Mutating a nanobody against transposase IS66

A tryptophan on a helix near the C terminus was the most distinctive residue of this site on transposase IS66 from Eubacteriales. The surface around it was mostly helical and mixed charged side chains with hydrophobic ones.

The target sequence, which may be a single domain of the protein, was: MDEKFTSFLNDIPVSLHGFVLELDESLIKKGCKREIKTAKSGFVTSYLSAKTGKTLLNYVFRKTGVKMRIYAANVASYDVLLNEFPDKMKKEIVKAGECKKLTGGNCSPTCPAGYTFTMDGVEYKKCRSTAFFHDLNEESSHYIWKLIEAEVLA

The starting nanobody was: ELQLVESGGGLVQAGGSLTVSCAASGDTFSDYGMGWSRQAPGKERELVAEIFVLGGKYYADTVKGRFTISRDNAKNTLYLQMNSLKPEDTAMYYCAAFRFNPRRGLIYHWGQGTQVTVSG

The two are predicted to dock like this:
Amino acid sequence: MDEKFTSFLNDIPVSLHGFVLELDESLIKKGCKREIKTAKSGFVTSYLSAKTGKTLLNYVFRKTGVKMRIYAANVASYDVLLNEFPDKMKKEIVKAGECKKLTGGNCSPTCPAGYTFTMDGVEYKKCRSTAFFHDLNEESSHYIWKLIEAEVLA
Amino acid sequence: ELQLVESGGGLVQAGGSLTVSCAASGDTFSDYGMGWSRQAPGKERELVAEIFVLGGKYYADTVKGRFTISRDNAKNTLYLQMNSLKPEDTAMYYCAAFRFNPRRGLIYHWGQGTQVTVSG
């Protein structure tokens, strides 16, 4: 285990080490590339998709704890999974900002559009970087894993 | 289409152990996440444990430390090892398989169930 990953792991609550280690092993076995960078708020640990070379997910630190961002490119197909999310995770999705490109606004010319998806019968057009940005804890880890697995195996 | 058949249920005394199994056929077993749910008389079906394609596992708080989920992809079989059984573990145990399909979303397949009864 390299020194940067050990340092990142030391900043993760011990109760979540099993999740972090098991996900790391699984993604590496699938050929994903891990990158660890330092930002003002702490480490940013990212995994790049083996298929596309683009960021699949990252861990981000905030004052409230560690969060995970998932770039769920296929989320239009996940309404059943999204409907099963705990209320807190659903609220995090609803709170996310709208995608400017999908709602007629302006974004940088290189910005990929965000996501159009259905949750609880409601259609959303949410920002690519904030739509699936969830607090990581024991409960959310179950649903976060399902979302990641859907993207990896799609 | 994936077919699931549970087996191994029965009557067991409190404190005892039991393994239930789920045999899968009709599709590529290793492409599916697998899980066990249970339903006691008069109660809602509840998730007991899951094992994901990528290897992650989940356990309900009520069974953590007592139950172990596992799979053998070569035998197309899912297992639930249940130790330190309690009367409140009495339920019909259902095998489930799930898979994400880009066109159809989340797809679930369910078995018919196997009864586990814990006495004493």

Numbering ran sequentially along each chain, with no antibody scheme, making that target tryptophan Trp145. All structures and binding outcomes here were predicted by computer, and none was measured. Each trial made one mutation in the parent sequence, meaning the best design up to that point. The starting nanobody could not be placed on the target with confidence.

Trial 1 made F100V in CDR3, and predicted binding was weaker. Neither the phenylalanine nor the valine version had a reliable position on the target, so there were no trustworthy contacts to explain the difference. The nanobody kept Phe100.

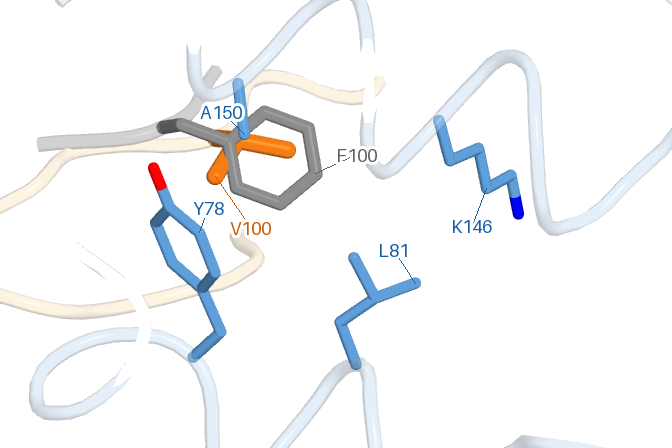
F100V is shown with the old side chain in gray, the new one in orange, and target Tyr78, Leu81, Lys146 and Ala150 in blue. In every panel, a dashed line is a polar contact in that particular model; the text goes by what most predictions agree on, which may be fewer bonds.

Trial 2, Y58F in CDR2, gave much stronger predicted binding. The nanobody now settled into a defined pose, with Phe58 against target His142. Only a hydroxyl had been removed, which suggested that a plain ring was easier to bury here than one with a polar tip needing a partner. Y58F was carried forward.

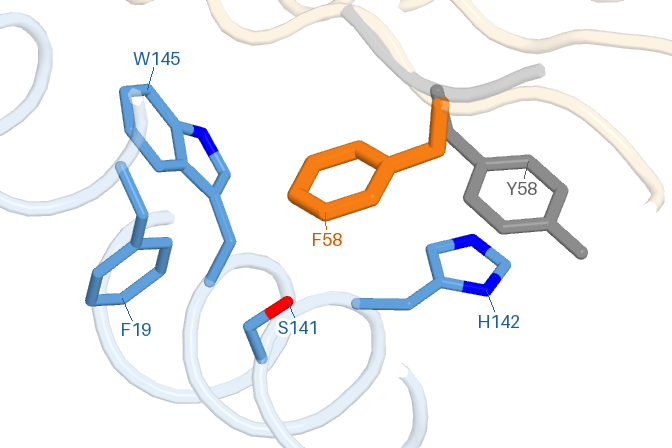
Y58F is shown with target Phe19, Ser141, His142 and Trp145.

With G56P in CDR2, trial 3 strengthened predicted binding. Gly56 had only grazed target Glu22 and Trp145, whereas proline packed against both. Nearby, binder Leu54 exchanged a backbone hydrogen bond to target Ser26 for a packing contact and left target Val152, while binder Tyr108 came to rest on target Glu84. Proline probably helped by adding a compact nonpolar surface and stiffening the loop. G56P joined Y58F in the parent sequence.

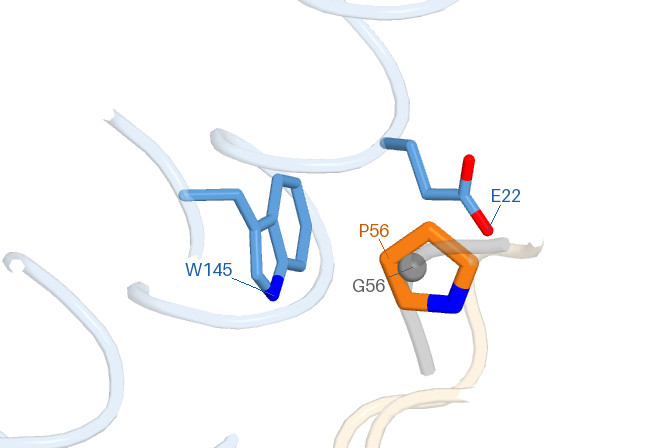
G56P is shown beside target Glu22 and Trp145.

Trial 4 introduced F98Q in CDR3, and predicted binding became much weaker. Phe98 had lain against target Lys146, which the glutamine scarcely reached, and binder Tyr108 lost its hydrogen bond to the same lysine. A lysine has a long hydrocarbon stem beneath its charge, and a flat ring probably covered it better than a flexible amide could. Phe98 was retained.

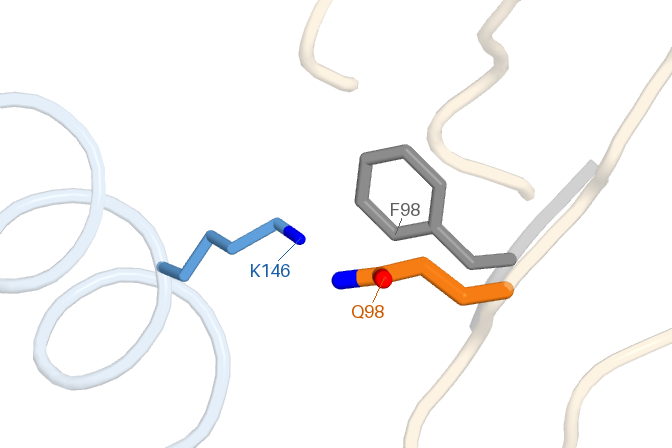
F98Q is shown next to target Lys146.

In trial 5, L106I in CDR3 weakened predicted binding sharply. Both isomers touched target Leu81, but other packing disappeared: binder Phe98 on target Lys146, binder Phe100 on target Tyr78, and binder Tyr108 on target Glu84. Isoleucine branches closer to the backbone than leucine does, and that difference in shape may have shifted the whole loop. The mutation was dropped.

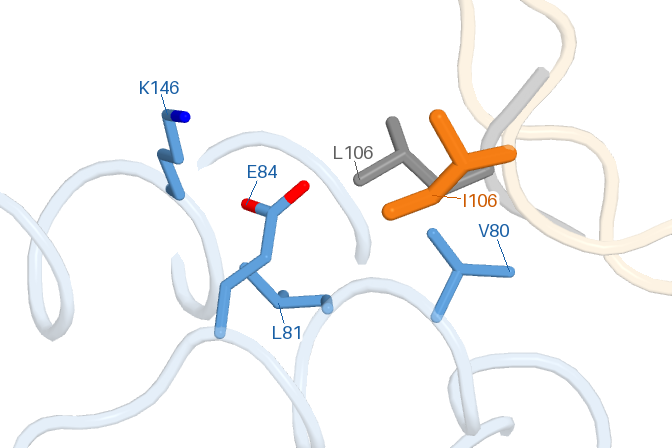
L106I is shown with target Val80, Leu81, Glu84 and Lys146.

Trial 6 put L106K at the same position, with much weaker predicted binding than the parent sequence. Where leucine had rested on target Leu81, the lysine variant could no longer be placed reliably. A charge would plausibly be costly against that hydrophobic surface, and together with the isoleucine result this suggested that both the shape and the nonpolar character of leucine mattered. Leu106 stayed.

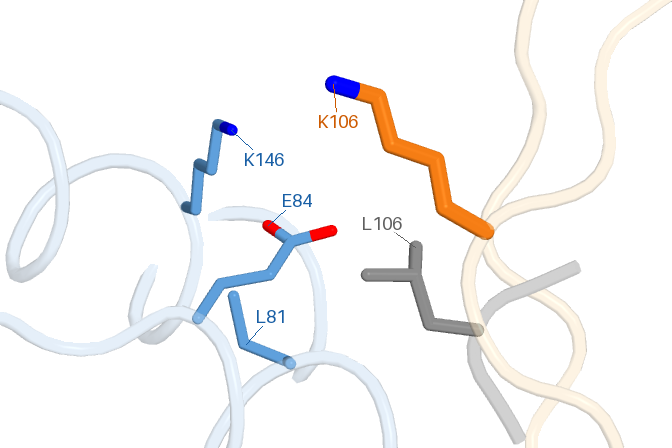
L106K is shown with target Leu81, Glu84 and Lys146.

Trial 7 made F98G in CDR3, and predicted binding fell steeply. The ring that had covered target Lys146 was gone, and no dependable pose remained. Glycine offers no side chain for packing and also loosens the backbone, and either effect could have contributed. The parent sequence was unchanged.

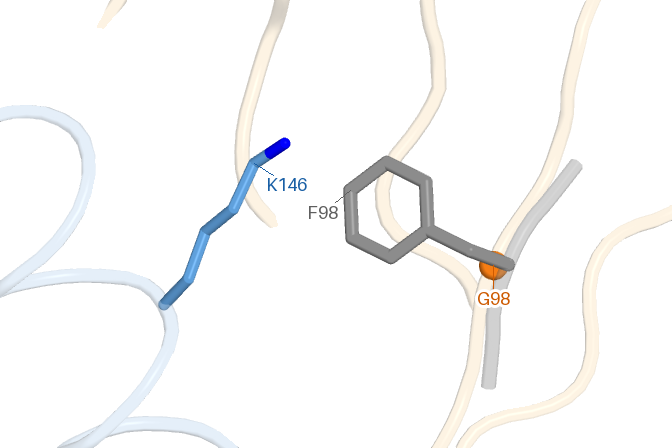
F98G is shown beside target Lys146.

For trial 8, F52W in CDR2, predicted binding was far weaker. Phe52 had occupied a central spot, touching target His142, Trp145, Lys146 and Glu149, while the tryptophan variant had no convincing placement. The likeliest reading was that the larger indole did not fit against this face of the helix. The mutation was set aside.

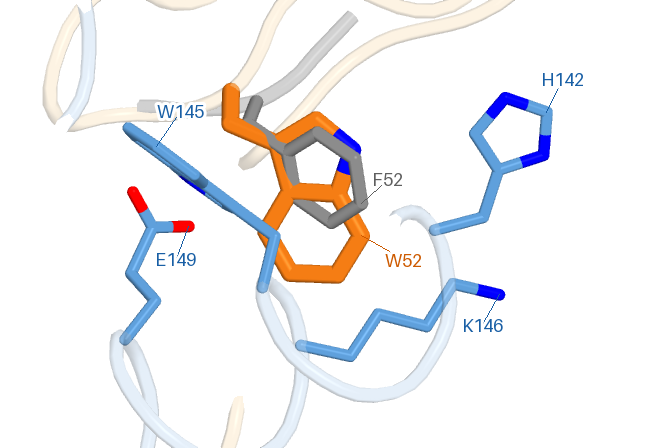
F52W is shown among target His142, Trp145, Lys146 and Glu149.

Trial 9 made F52L at the same position, and predicted binding was far stronger. Leucine kept the packing against target Trp145, Lys146 and Glu149 and gave up His142. Losing a contact did not itself explain the gain, but a smaller aliphatic side chain may have let CDR2 seat more comfortably on the helix, consistent with the tryptophan result. The parent sequence now carried F52L+G56P+Y58F.

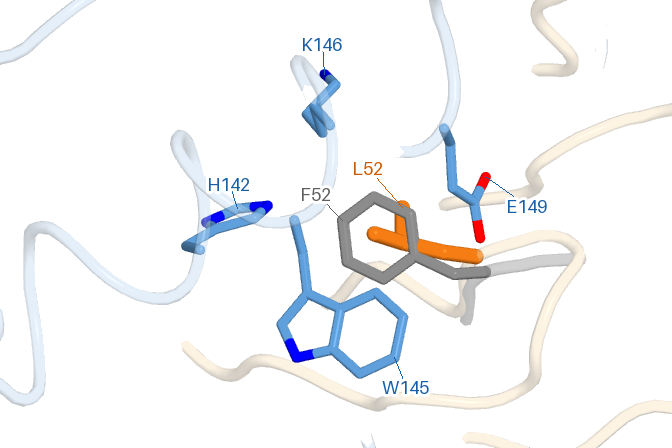
F52L is shown among target His142, Trp145, Lys146 and Glu149.

In trial 10, L52H left predicted binding much weaker. Histidine touched the same target residues as leucine, Trp145, Lys146 and Glu149, and even added a hydrogen bond to Glu149. That bond presumably failed to repay the cost of burying a rigid, polar ring in a space better suited to a compact hydrocarbon. Leu52 was kept.

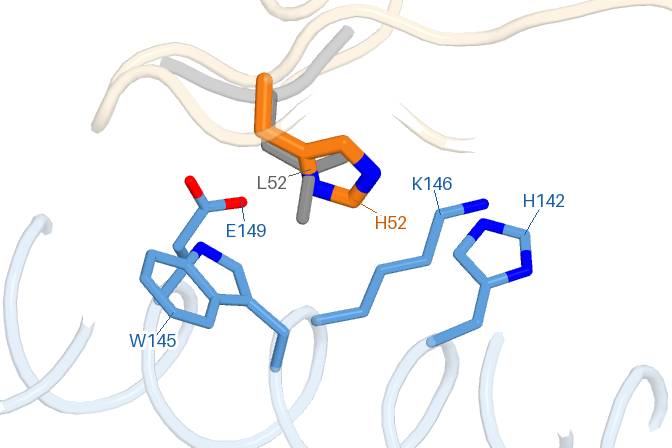
L52H is shown with target His142, Trp145, Lys146 and Glu149.

Trial 11, P102S in CDR3, left predicted binding essentially unchanged. The backbone of Pro102 had formed a hydrogen bond to target Ser77, whereas the serine only brushed that residue. Neither this bond nor the rigidity of the proline seemed to count for much. With no clear gain, the parent sequence kept Pro102.

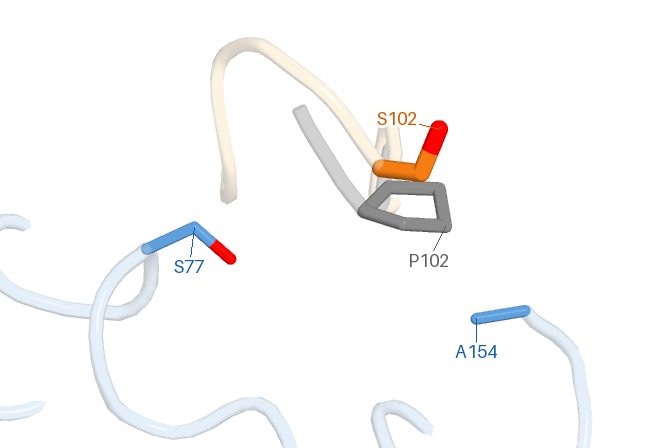
P102S is shown near target Ser77 and Ala154.

Trial 12 introduced P56Y in CDR2 and greatly weakened predicted binding. Like proline, tyrosine packed against target Trp145, and it also reached target Phe19 and hydrogen bonded to target Ser141. However, binder Phe58 lost its own contact with Trp145. The bulky ring may have displaced its neighbor, while the loop also lost the restraint of proline. Pro56 remained.

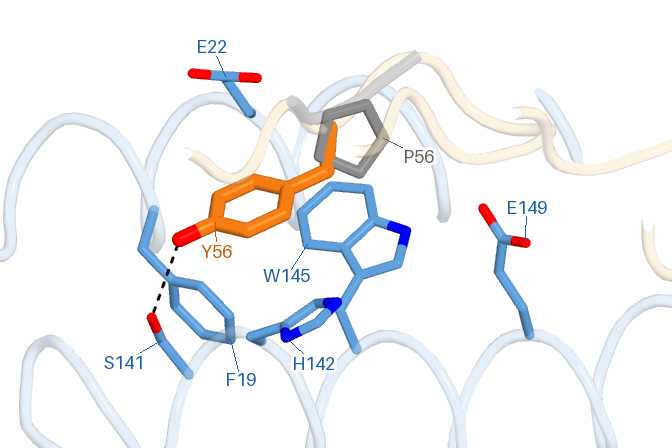
P56Y is shown with target residues including Phe19, Ser141 and Trp145.

With E50Y in CDR2, trial 13 gave much weaker predicted binding. Glu50 had made a hydrogen bond to target His142 and a salt bridge with target Lys146. The mutant adopted a different pose, in which Tyr50 lay against target Leu9, His17 and Leu21 and hydrogen bonded to His17. The move suggested that the carboxylate had helped hold the nanobody in register, a job that a neutral ring could not do. Glu50 was retained.

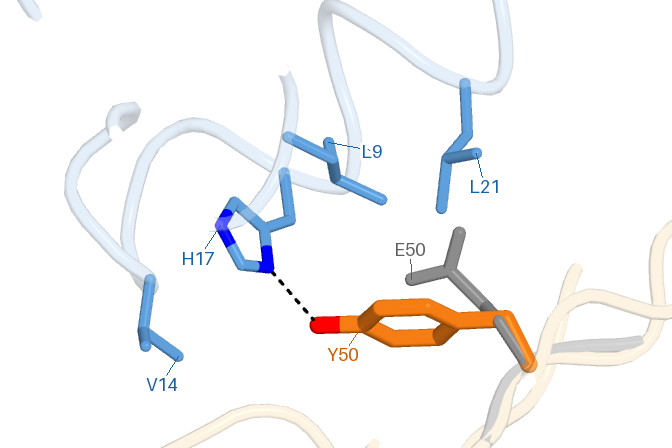
E50Y is shown with the old binder laid onto the new pose, beside target Leu9, Val14, His17 and Leu21.

Trial 14 made Y108L in CDR3, and predicted binding stayed about level. Tyr108 had hydrogen bonded to target Glu84 and Lys146 and packed against Glu84, while leucine made no lasting contact with the target. Binder Leu106 also lost its packing on target Leu81, and binder Pro102 picked up target Asn74. Either the tyrosine's contacts were worth little, as is common for hydrogen bonds that compete with water, or the rearrangement offset their loss. The mutation was not carried forward.

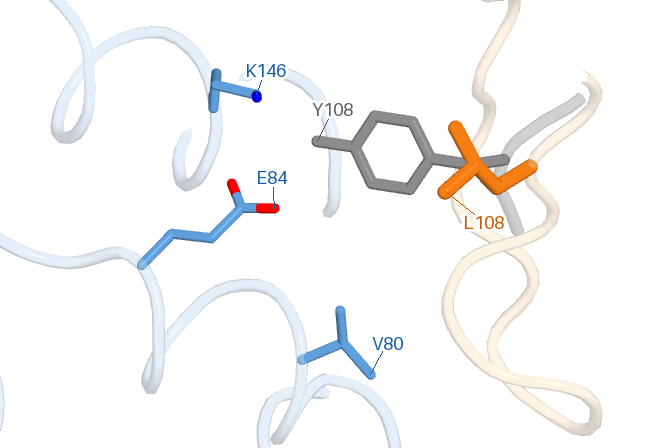
Y108L is shown with target Val80, Glu84 and Lys146.

In trial 15, F98V in CDR3 made predicted binding much weaker. Phe98 had covered target Lys146, but valine held no consistent contact with the target. Binder Phe100 lost target Leu81 and gained Ala154, and binder Tyr108 lost its packing on target Glu84 and its hydrogen bond to Lys146. Being hydrophobic was apparently not enough: like glutamine and glycine, valine lacked the broad ring that lay against the lysine. Phe98 stayed.

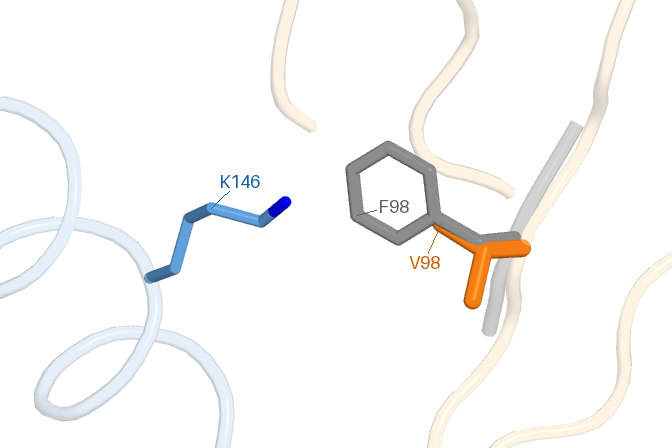
F98V is shown next to target Lys146.

The best design overall was the one from trial 9, F52L+G56P+Y58F, with all its mutations in CDR2. It had a confidently modelled interface and much stronger predicted binding than the starting nanobody.

Its sequence was: ELQLVESGGGLVQAGGSLTVSCAASGDTFSDYGMGWSRQAPGKERELVAEILVLGPKFYADTVKGRFTISRDNAKNTLYLQMNSLKPEDTAMYYCAAFRFNPRRGLIYHWGQGTQVTVSG

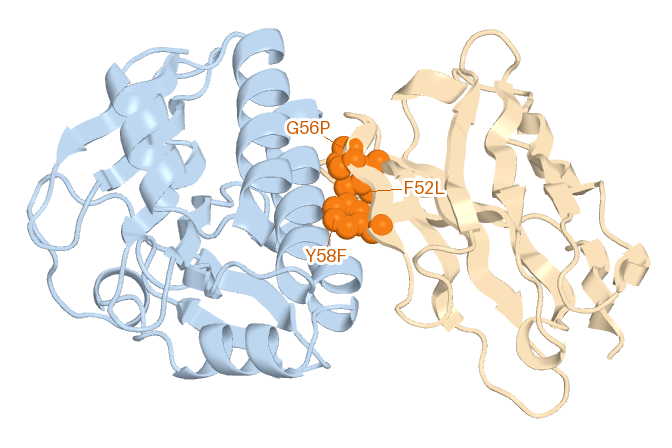
The whole final complex is shown with the target in pale blue, the binder in pale orange, and the side chains of F52L+G56P+Y58F as orange spheres.

Taken together, the predictions favored a binder that laid closely fitting nonpolar side chains along the target helix bearing His142, Trp145, Lys146 and Glu149. In CDR2 that meant a compact leucine at 52, a small, rigid proline at 56 and a ring without a hydroxyl at 58, all gathered around target Trp145. Polar contacts framed this packing. Binder Glu50 paired with target His142 and Lys146, and at positions that were never mutated, the backbones of binder Val53 and Leu54 hydrogen bonded to target Glu149 and framework Lys64 formed a salt bridge with target Glu138.

In CDR3, the predictions favored phenylalanine at 98 against target Lys146, and leucine at 106 against target Val80 and Leu81. Binder Phe100 spanned target Tyr78, Leu81 and the Trp145 helix, although it was tested only before a reliable pose existed. Positions 102 and 108 each tolerated the one substitution tried. The changes to avoid, as modelled, were aromatic rings at 52, bulk at 56, loss of the acid at 50, loss of the ring at 98 or 100, and a charge or a branch near the backbone at 106. Extra hydrogen bonds did not rescue predicted binding when the side chain making them appeared to be a poor fit.